Researcher: The target is a bacterial WG repeat-containing protein, or possibly one domain of it, and the binder is an 85-residue minibinder.

Target: MFDFSAEIKSFHSLGNVLLNTNISVYLAEMYADHCVEYKEYLLPDASKRFAYVLDDTLTISTESDGNIFSIGCNQNYKGLYKNLLYAGQEIGEIKKLTYRQRIFNGSIIIDEDFGFLFILPSPFDEIADSIDSIPSDLKLNEIYIGDYSFWDPCK

Starting binder: GFNVEDFDPEVQKLFYEFIEILKRMEKNGITEEDLSELWLILKELKKRITGKDFDEFFRFLKKYYRNAFVAFKRFLKKYRPNPLQ

Predicted starting complex, target first:
Amino acid sequence: MFDFSAEIKSFHSLGNVLLNTNISVYLAEMYADHCVEYKEYLLPDASKRFAYVLDDTLTISTESDGNIFSIGCNQNYKGLYKNLLYAGQEIGEIKKLTYRQRIFNGSIIIDEDFGFLFILPSPFDEIADSIDSIPSDLKLNEIYIGDYSFWDPCK
Amino acid sequence: GFNVEDFDPEVQKLFYEFIEILKRMEKNGITEEDLSELWLILKELKKRITGKDFDEFFRFLKKYYRNAFVAFKRFLKKYRPNPLQ
């Protein structure tokens, strides 16, 4: 069952949706009980990816075979990461509550957890290299989970 | 810092091809064909370099080829949900 208040679990789950699970597990419930916006993306190598946006709150993204590789949410989502962080939170509060914040290509990684990120809004997603260059009252309205370990400099 | 000459010749070639396309885009304007070629080069680079090297390359591009690189990042957004995949 989808739950827009469920705990955000890096590398694992968001909204009670599981990473690395096939979208077919969720199709019947989402179309029966939610407003679904379906999107297709054609990549330059002719492969496809899909996204399912539930109630303008939860985004489930899949490879062409239906494997869920990413799950995100916006400020309509009420669940927390580690009882501390949520979509819509200000950068200043995030800095106070966490040990380390690093920017990788328009995303903020928290405490070396490469399974969870905040999206930087435009124009900061294009130009910011350090969290110190961003206003502390800027709200981060989008969170995603996935496997972002490629970017981990310690790997 | 990032230095193309620290990499093996095949990787250096990929970096230089990427940069040449960015230069062309800044001079002549942006085409979908150029953006698709950049994406394919990044796919090959991702197989051959670390995420740290990749991140340093992006920071270098933001400094020296900002306009074309920003156009490319906007192209990549067509493949949401996130920029780190």
């Amino acid at each position: 069952m989808f739950d827009f208040s469920a705990e955000i679990k890096s590398f694992h789950s968001l909204g009670n949706v599981l990473l690395n699970t096939n979208i077919s597990v969720y199709l019947a419930e989402m179309y029966a009980d939610h407003c679904v916006e379906y999107k297709e993306y054609l990549l330059p190598d002719a492969s496809k990816r899909f996204a399912y946006v539930l109630d303008d709150t939860l985004t489930i993204s899949t490879e062409s075979d239906g494997n869920i590789f990413s799950i995100g949410c916006n400020q309509n989502y009420k669940g927390l990461y580690k009882n501390l962080l949520y979509a819509g939170q200000e950068i200043g509060e995030i800095k106070k509550l966490t040990y380390r914040q690093r920017i990788f290509n328009g995303s903020i990684i928290i405490d070396e957890d490469f399974g969870f990120l905040f999206i930087l809004p435009s124009p900061f997603d294009e130009i910011a290299d350090s969290i110190d260059s961003i206003p502390s009252d800027l709200k981060l309205n989008e969170i995603y989970i996935g496997d972002y370990s490629f970017w981990d400099p310690c790997k | 810092g990032f230095n193309v000459e620290d990499f093996d010749p095949e990787v250096q070639k990929l970096f230089y091809e990427f940069i040449e396309i960015l230069k062309r885009m800044e001079k002549n304007g942006i085409t979908e064909e150029d953006l698709s070629e950049l994406w394919l080069i990044l796919k090959e680079l991702k197989k051959r370099i670390t995420g740290k090297d990749f991140d340093e390359f992006f920071r270098f591009l933001k400094k020296y080829y900002r306009n074309a690189f920003v156009a490319f990042k906007r192209f990549l957004k067509k493949y949401r949900p996130n920029p780190l995949q």

What is the site like?

Modeller: The target offers an aromatic patch at Phe104, Phe150 and Trp151, an acidic stretch from Asp125 to Asp129, a nonpolar spot at Leu43 and Pro44, and strands bearing Phe69, Leu117 and Tyr144. All structures and effects here are computed, and none is confirmed by experiment.

Researcher: What do Ser36Ile and Trp39Asn do in the binder's helix 2?

Modeller: They are expected to make little difference, so the starting design remains the current lead. Ile36 rests on target Pro44, which serine only grazed, while Asn39 keeps Pro44 but gives up Leu43 and Asp45. The gain and loss may cancel.

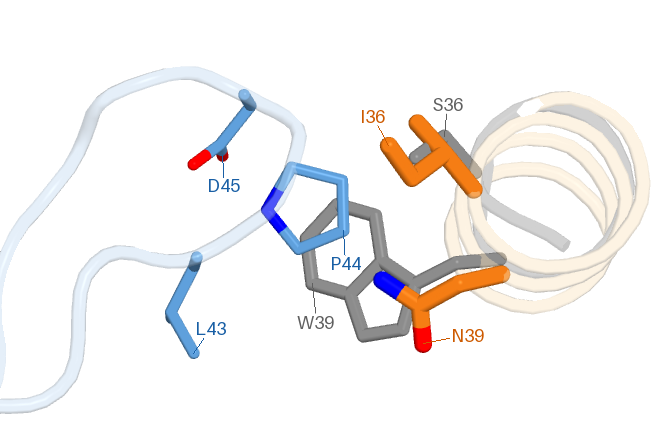
Trp39Asn and Ser36Ile, with old side chains gray, new ones orange, and target Leu43, Pro44 and Asp45 blue. Dashes in these pictures mark polar contacts in a single prediction; some don't hold up in repeat predictions, and the text doesn't count them.

Researcher: And Lys46Trp in helix 2 with Asp55Leu in helix 3?

Modeller: That pair is expected to hurt badly. In the current lead, Lys46 lies against target Phe150, and Asp55 against Phe104 and Trp151. The variant cannot be placed reliably, so there are no new contacts to interpret.

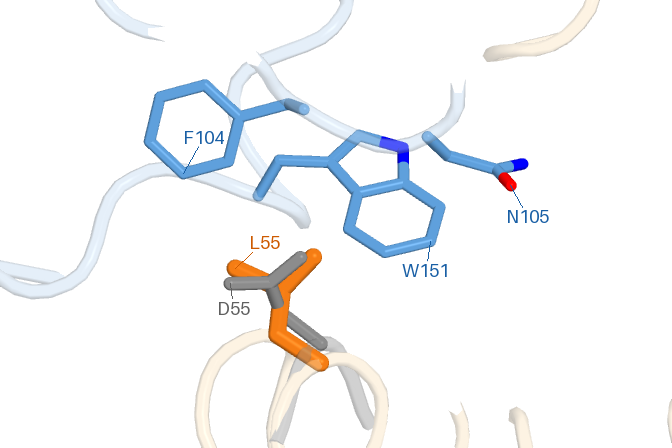
Asp55Leu beside target Phe104, Asn105 and Trp151.

Researcher: What about Trp39Tyr with Arg80Met in the tail loop?

Modeller: This variant is expected to help and becomes the current lead. Tyr39 keeps target Pro44 and Asp45 but loses Leu43. Arg80 skimmed target Tyr41 and Glu142, and Met80 only skims Leu43 and Arg49, so the contacts leave the improvement unexplained.

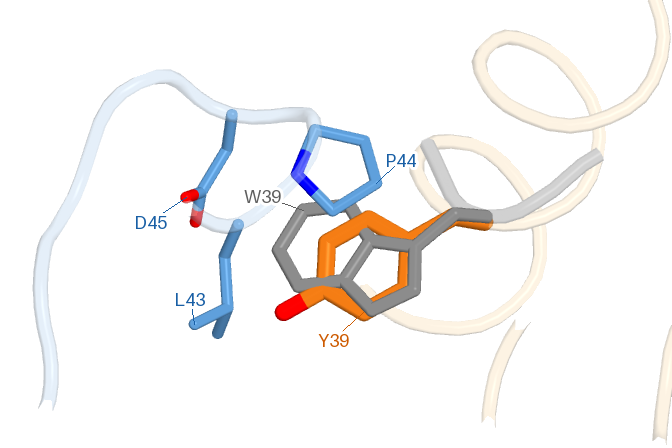
Trp39Tyr with target Leu43, Pro44 and Asp45.

Researcher: How does Phe54Trp in helix 3 fare with Pro83Tyr in the tail?

Modeller: It is expected to hurt severely. Pro83 touched target Ile119 and hydrogen-bonded through its backbone to Asn105, whereas Tyr83 merely brushes Arg49. Trp54 keeps target Phe150 but loses Trp151, as do the binder's Asp55 and Phe58 in the case of Trp151. The larger rings may displace the binder, though neither can be singled out.

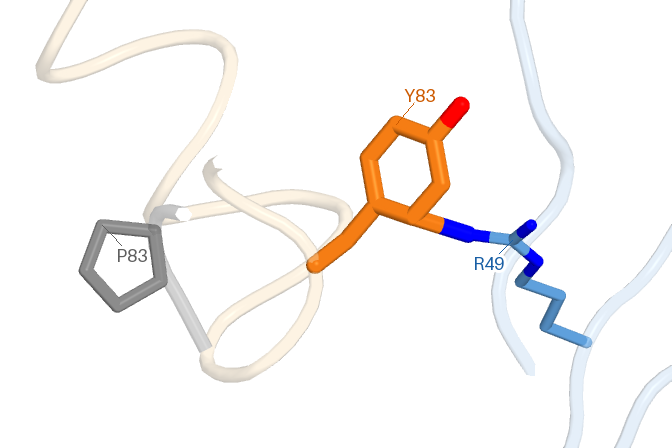
Pro83Tyr near target Arg49, with the old binder overlaid on the new pose.

Researcher: And Phe54Leu with Tyr79Ile in helix 4?

Modeller: Together they are expected to help, and both are carried forward. Leu54 retains target Phe150 and Trp151, while Ile79 keeps Leu43 and Pro44 and drops Leu42. Binder Leu40 now reaches target Pro44, and binder Pro81 gains a backbone hydrogen bond to target Tyr144. Smaller nonpolar side chains may let the surfaces settle together.

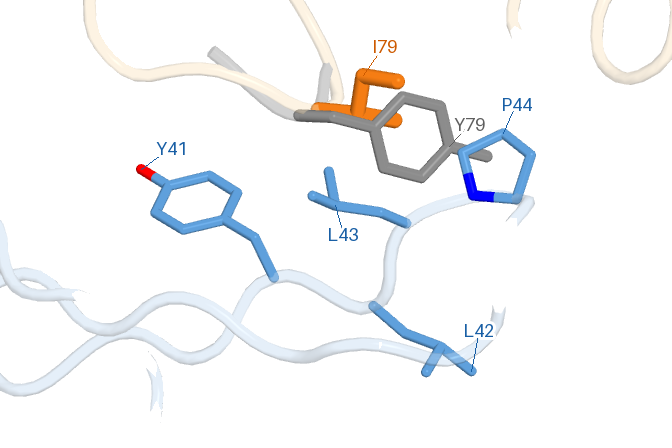
Tyr79Ile alongside target Tyr41, Leu42, Leu43 and Pro44.

Researcher: What follows from Lys62Glu in helix 3 and Arg66Phe in helix 4?

Modeller: No real change is expected, and the current lead stays. Reversing the charge at 62 removes a salt bridge to target Asp129, and binder Arg59 loses its own bridge there. Phe66 leans on target Ile127, which arginine hardly reached, perhaps compensating.

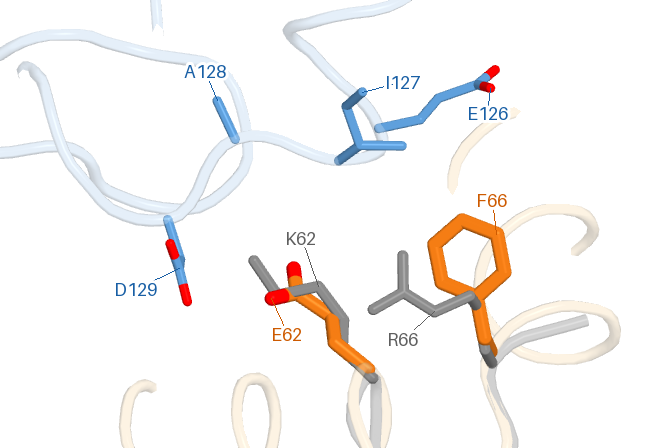
Lys62Glu and Arg66Phe with target Glu126, Ile127, Ala128 and Asp129.

Researcher: What about Phe58Gly and Lys73Arg, in those same helices?

Modeller: They are expected to be neutral and are not kept. Glycine gives up the ring's contacts with target Asn105 and Trp151. Arg73 hydrogen-bonds to the target's Asp125 backbone, as lysine did, and now meets Asn105 through packing and a bond to its backbone, which might offset the missing ring.

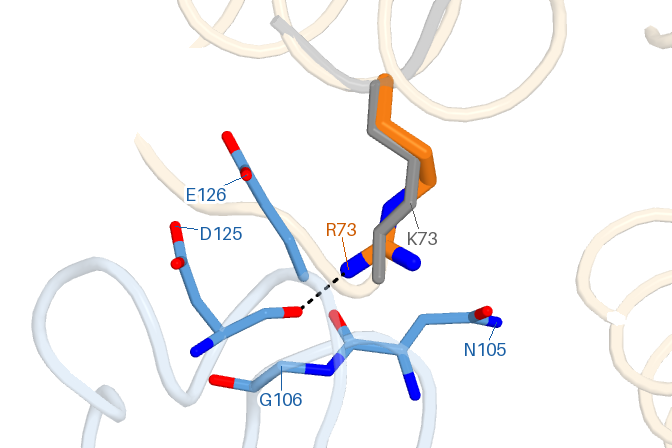
Lys73Arg among target Asn105, Gly106, Asp125 and Glu126.

Researcher: And Gly51Met in helix 3 with Asn82Met in the tail?

Modeller: This variant is expected to hurt greatly. Gly51 shared a backbone-to-backbone hydrogen bond with target Phe150. Methionine replaces it with packing across the aromatic patch, from which binder Asp55 loses contact. Met82 trades a hydrogen bond to target Ser70 for added contact with Tyr41, Ser61 and Phe69. The extra packing apparently cannot repay what is disrupted.

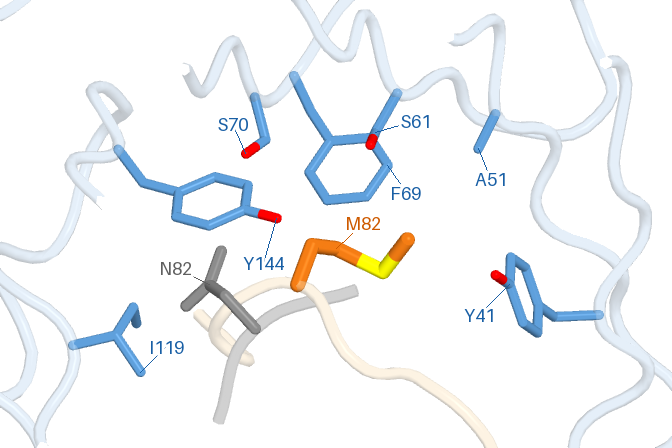
Asn82Met amid target Tyr41, Ser61, Phe69, Ser70 and Tyr144.

Researcher: How about Lys73Gly with Leu84Trp in the tail?

Modeller: The expected effect is negligible, so neither is adopted. Gly73 loses the hydrogen bonds to target Asn105 and Asp125. Trp84 leaves leucine's broad seat, including target Phe104, Leu117 and Tyr148, but keeps its backbone bond to Trp151. Both Trp84 and binder Lys62 gain hydrogen bonds to target Asn105, possibly making up the difference.

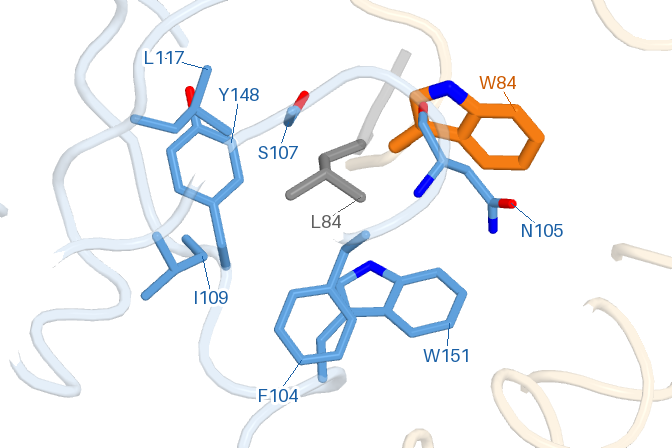
Leu84Trp with target Phe104, Asn105, Leu117, Tyr148 and Trp151.

Researcher: What do Tyr39Trp and Ile79Met do?

Modeller: They are expected neither to help nor to hurt, and the current lead stands. Trp39 adds target Leu43 and Asp45 to tyrosine's Pro44 contact, while Met79 keeps Pro44 and releases Leu43. Coverage of that spot seems simply to pass between helices.

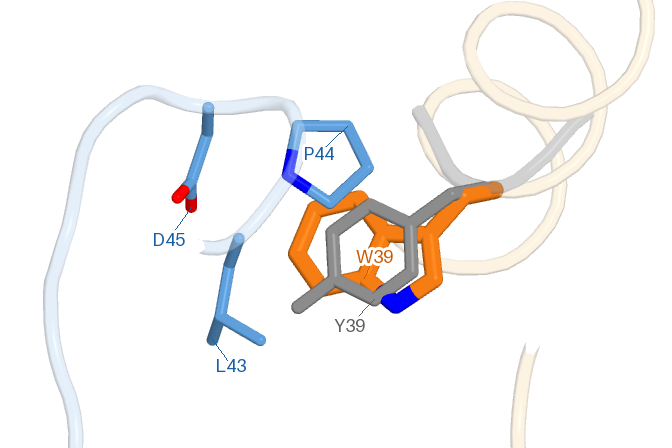
Tyr39Trp next to target Leu43, Pro44 and Asp45.

Researcher: And the neighbouring substitutions Leu54Ile and Asp55Tyr?

Modeller: These are expected to hurt. Ile54 touches the same target rings as leucine, but Tyr55 keeps only Phe104, losing Trp151. Binder Phe58 also leaves Trp151, and binder Arg59 loses its hydrogen bonds to the target backbone at Ile103 and Asp129. Added bulk or branching may shift helix 3.

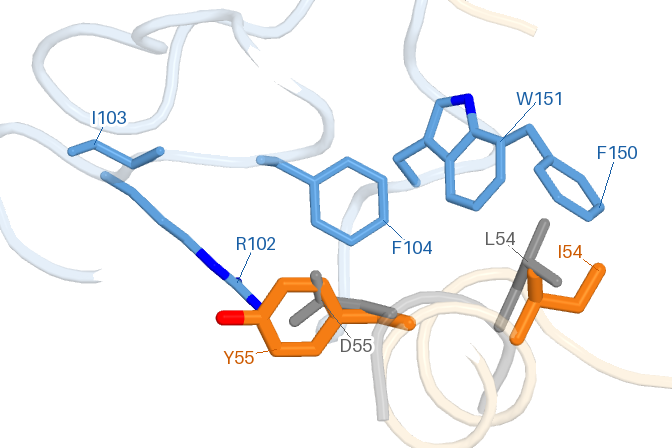
Asp55Tyr and Leu54Ile near target Ile103, Phe104, Phe150 and Trp151.

Researcher: What about Asp55Met with Ile49Tyr, in the loop before helix 3?

Modeller: That combination is expected to hurt a great deal. Position 49 stays at the fringe of target Phe150, and Met55 preserves the contacts with Phe104 and Trp151. However, binder Arg59 again loses its bonds to the target backbone. The acid at 55 may help position this arginine, one helical turn away.

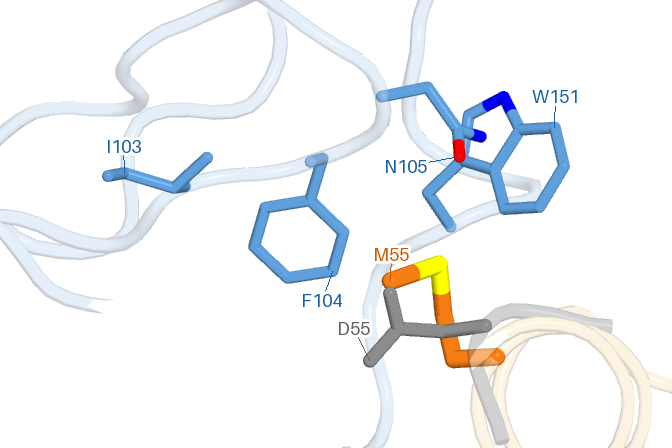
Asp55Met with target Ile103, Phe104, Asn105 and Trp151.

Researcher: And Asp55Glu with Ile79Val?

Modeller: This variant is expected to match the current lead, which stays. Glu55 keeps target Phe104 but not Trp151. The shorter Val79 only grazes target Leu43 and Pro44, while binder Met80 picks up Leu43. Tolerance of glutamate suggests that charge at 55 matters more than touching Trp151.

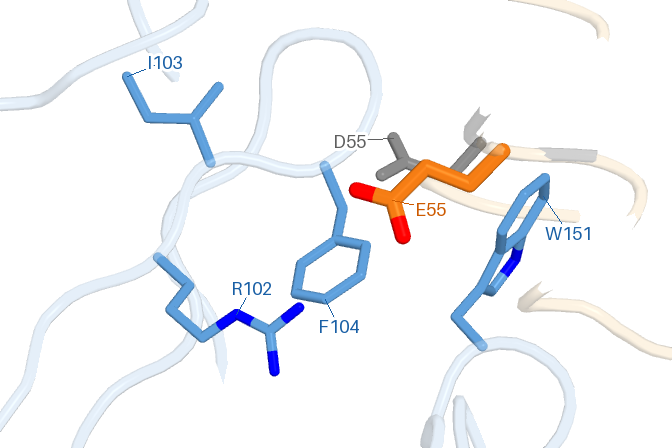
Asp55Glu beside target Arg102, Ile103, Phe104 and Trp151.

Researcher: How do Val70Ile and Phe75Tyr fare in helix 4?

Modeller: They are expected to help, making this variant the current lead. Ile70 sits against target Glu126 as valine did, and Tyr75 largely withdraws from Pro44. In the tail, Pro81 and Asn82 exchange target Tyr144 for Tyr41, Phe69 and a hydrogen bond to Ser61. That rearrangement may contribute, since the local contacts offer no clear reason.

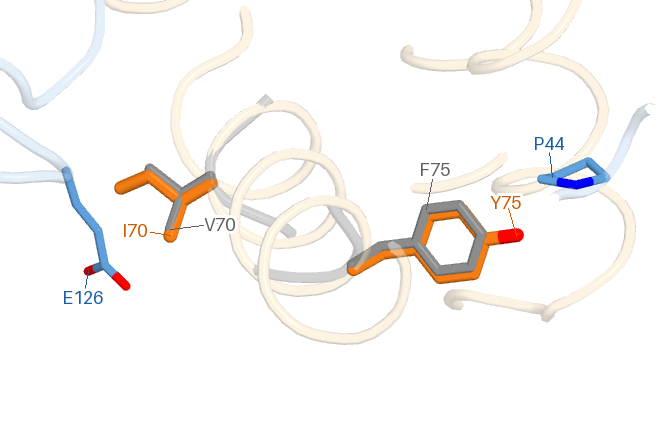
Val70Ile and Phe75Tyr with target Pro44 and Glu126.

Researcher: What about Leu40Phe in helix 2 with Gly51Asn?

Modeller: The pair is expected to hurt heavily. Leu40 lay against target Pro44 and Asp45, and Gly51 bonded to the backbone of target Phe150. No dependable arrangement emerges for the variant, so the cause remains uncertain.

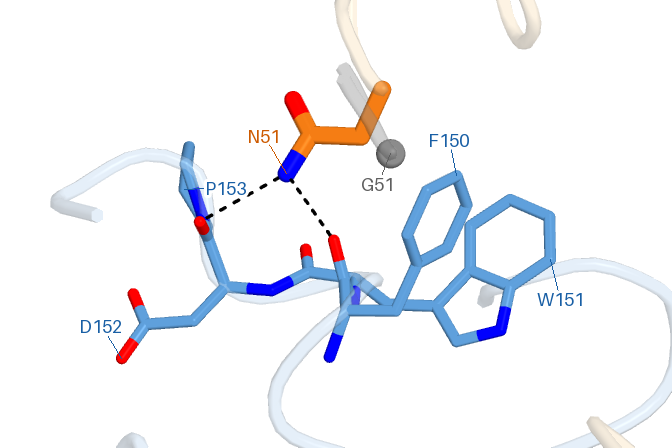
Gly51Asn near target Phe150, Trp151, Asp152 and Pro153.

Researcher: And Lys46Arg with Gly51Ser?

Modeller: These too are expected to hurt badly. Arg46 keeps lysine's contact with target Phe150. Ser51 still bonds to that residue's backbone and now presses on Phe150 and Trp151, but binder Lys52 loses target Pro153, and binder Asp55 loses Trp151. Even a small side chain at 51 may crowd this close approach.

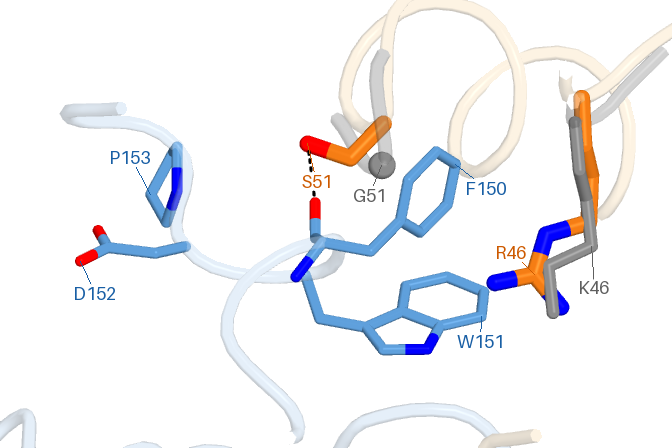
Gly51Ser and Lys46Arg with target Phe150, Trp151, Asp152 and Pro153.

Researcher: Which design ranks highest overall?

Modeller: The one carrying Trp39Tyr, Phe54Leu, Val70Ile, Phe75Tyr, Tyr79Ile and Arg80Met. Together these are expected to help greatly relative to the start, and the interface is predicted with confidence.

Its sequence: GFNVEDFDPEVQKLFYEFIEILKRMEKNGITEEDLSELYLILKELKKRITGKDLDEFFRFLKKYYRNAFIAFKRYLKKIMPNPLQ

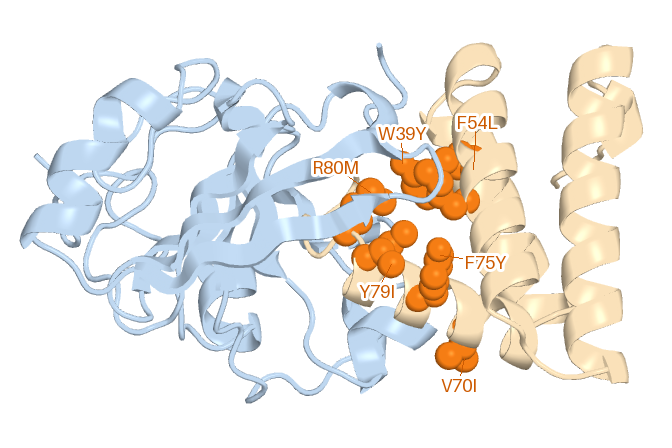
The final complex, with the target pale blue, the binder pale orange, and side chains that differ from the start as orange spheres.

Researcher: What does this target want from a binder?

Modeller: Substitutions came in pairs, so individual preferences are inferences. Against the target's aromatic patch, the predictions favor glycine at binder position 51 for a close backbone hydrogen bond, leucine at 54 and an acid at 55, with Arg59 bonding to the target backbone.

The binder's Arg59, Lys62, Arg74 and Lys77 form salt bridges with the acidic stretch, though those to target Asp129 appear replaceable. Around target Leu43 and Pro44, the predictions favor an aromatic residue at binder position 39 and aliphatic ones at 40 and 79. In the tail, they favor a hydrogen-bonding Asn82, a compact Pro83 and a large hydrophobic residue at 84.

They argue against any side chain at 51, replacing the acid at 55 with a hydrophobic residue, and enlarging 54 and 83 together. Added contacts count for little when helix 3 loses its fit against the target.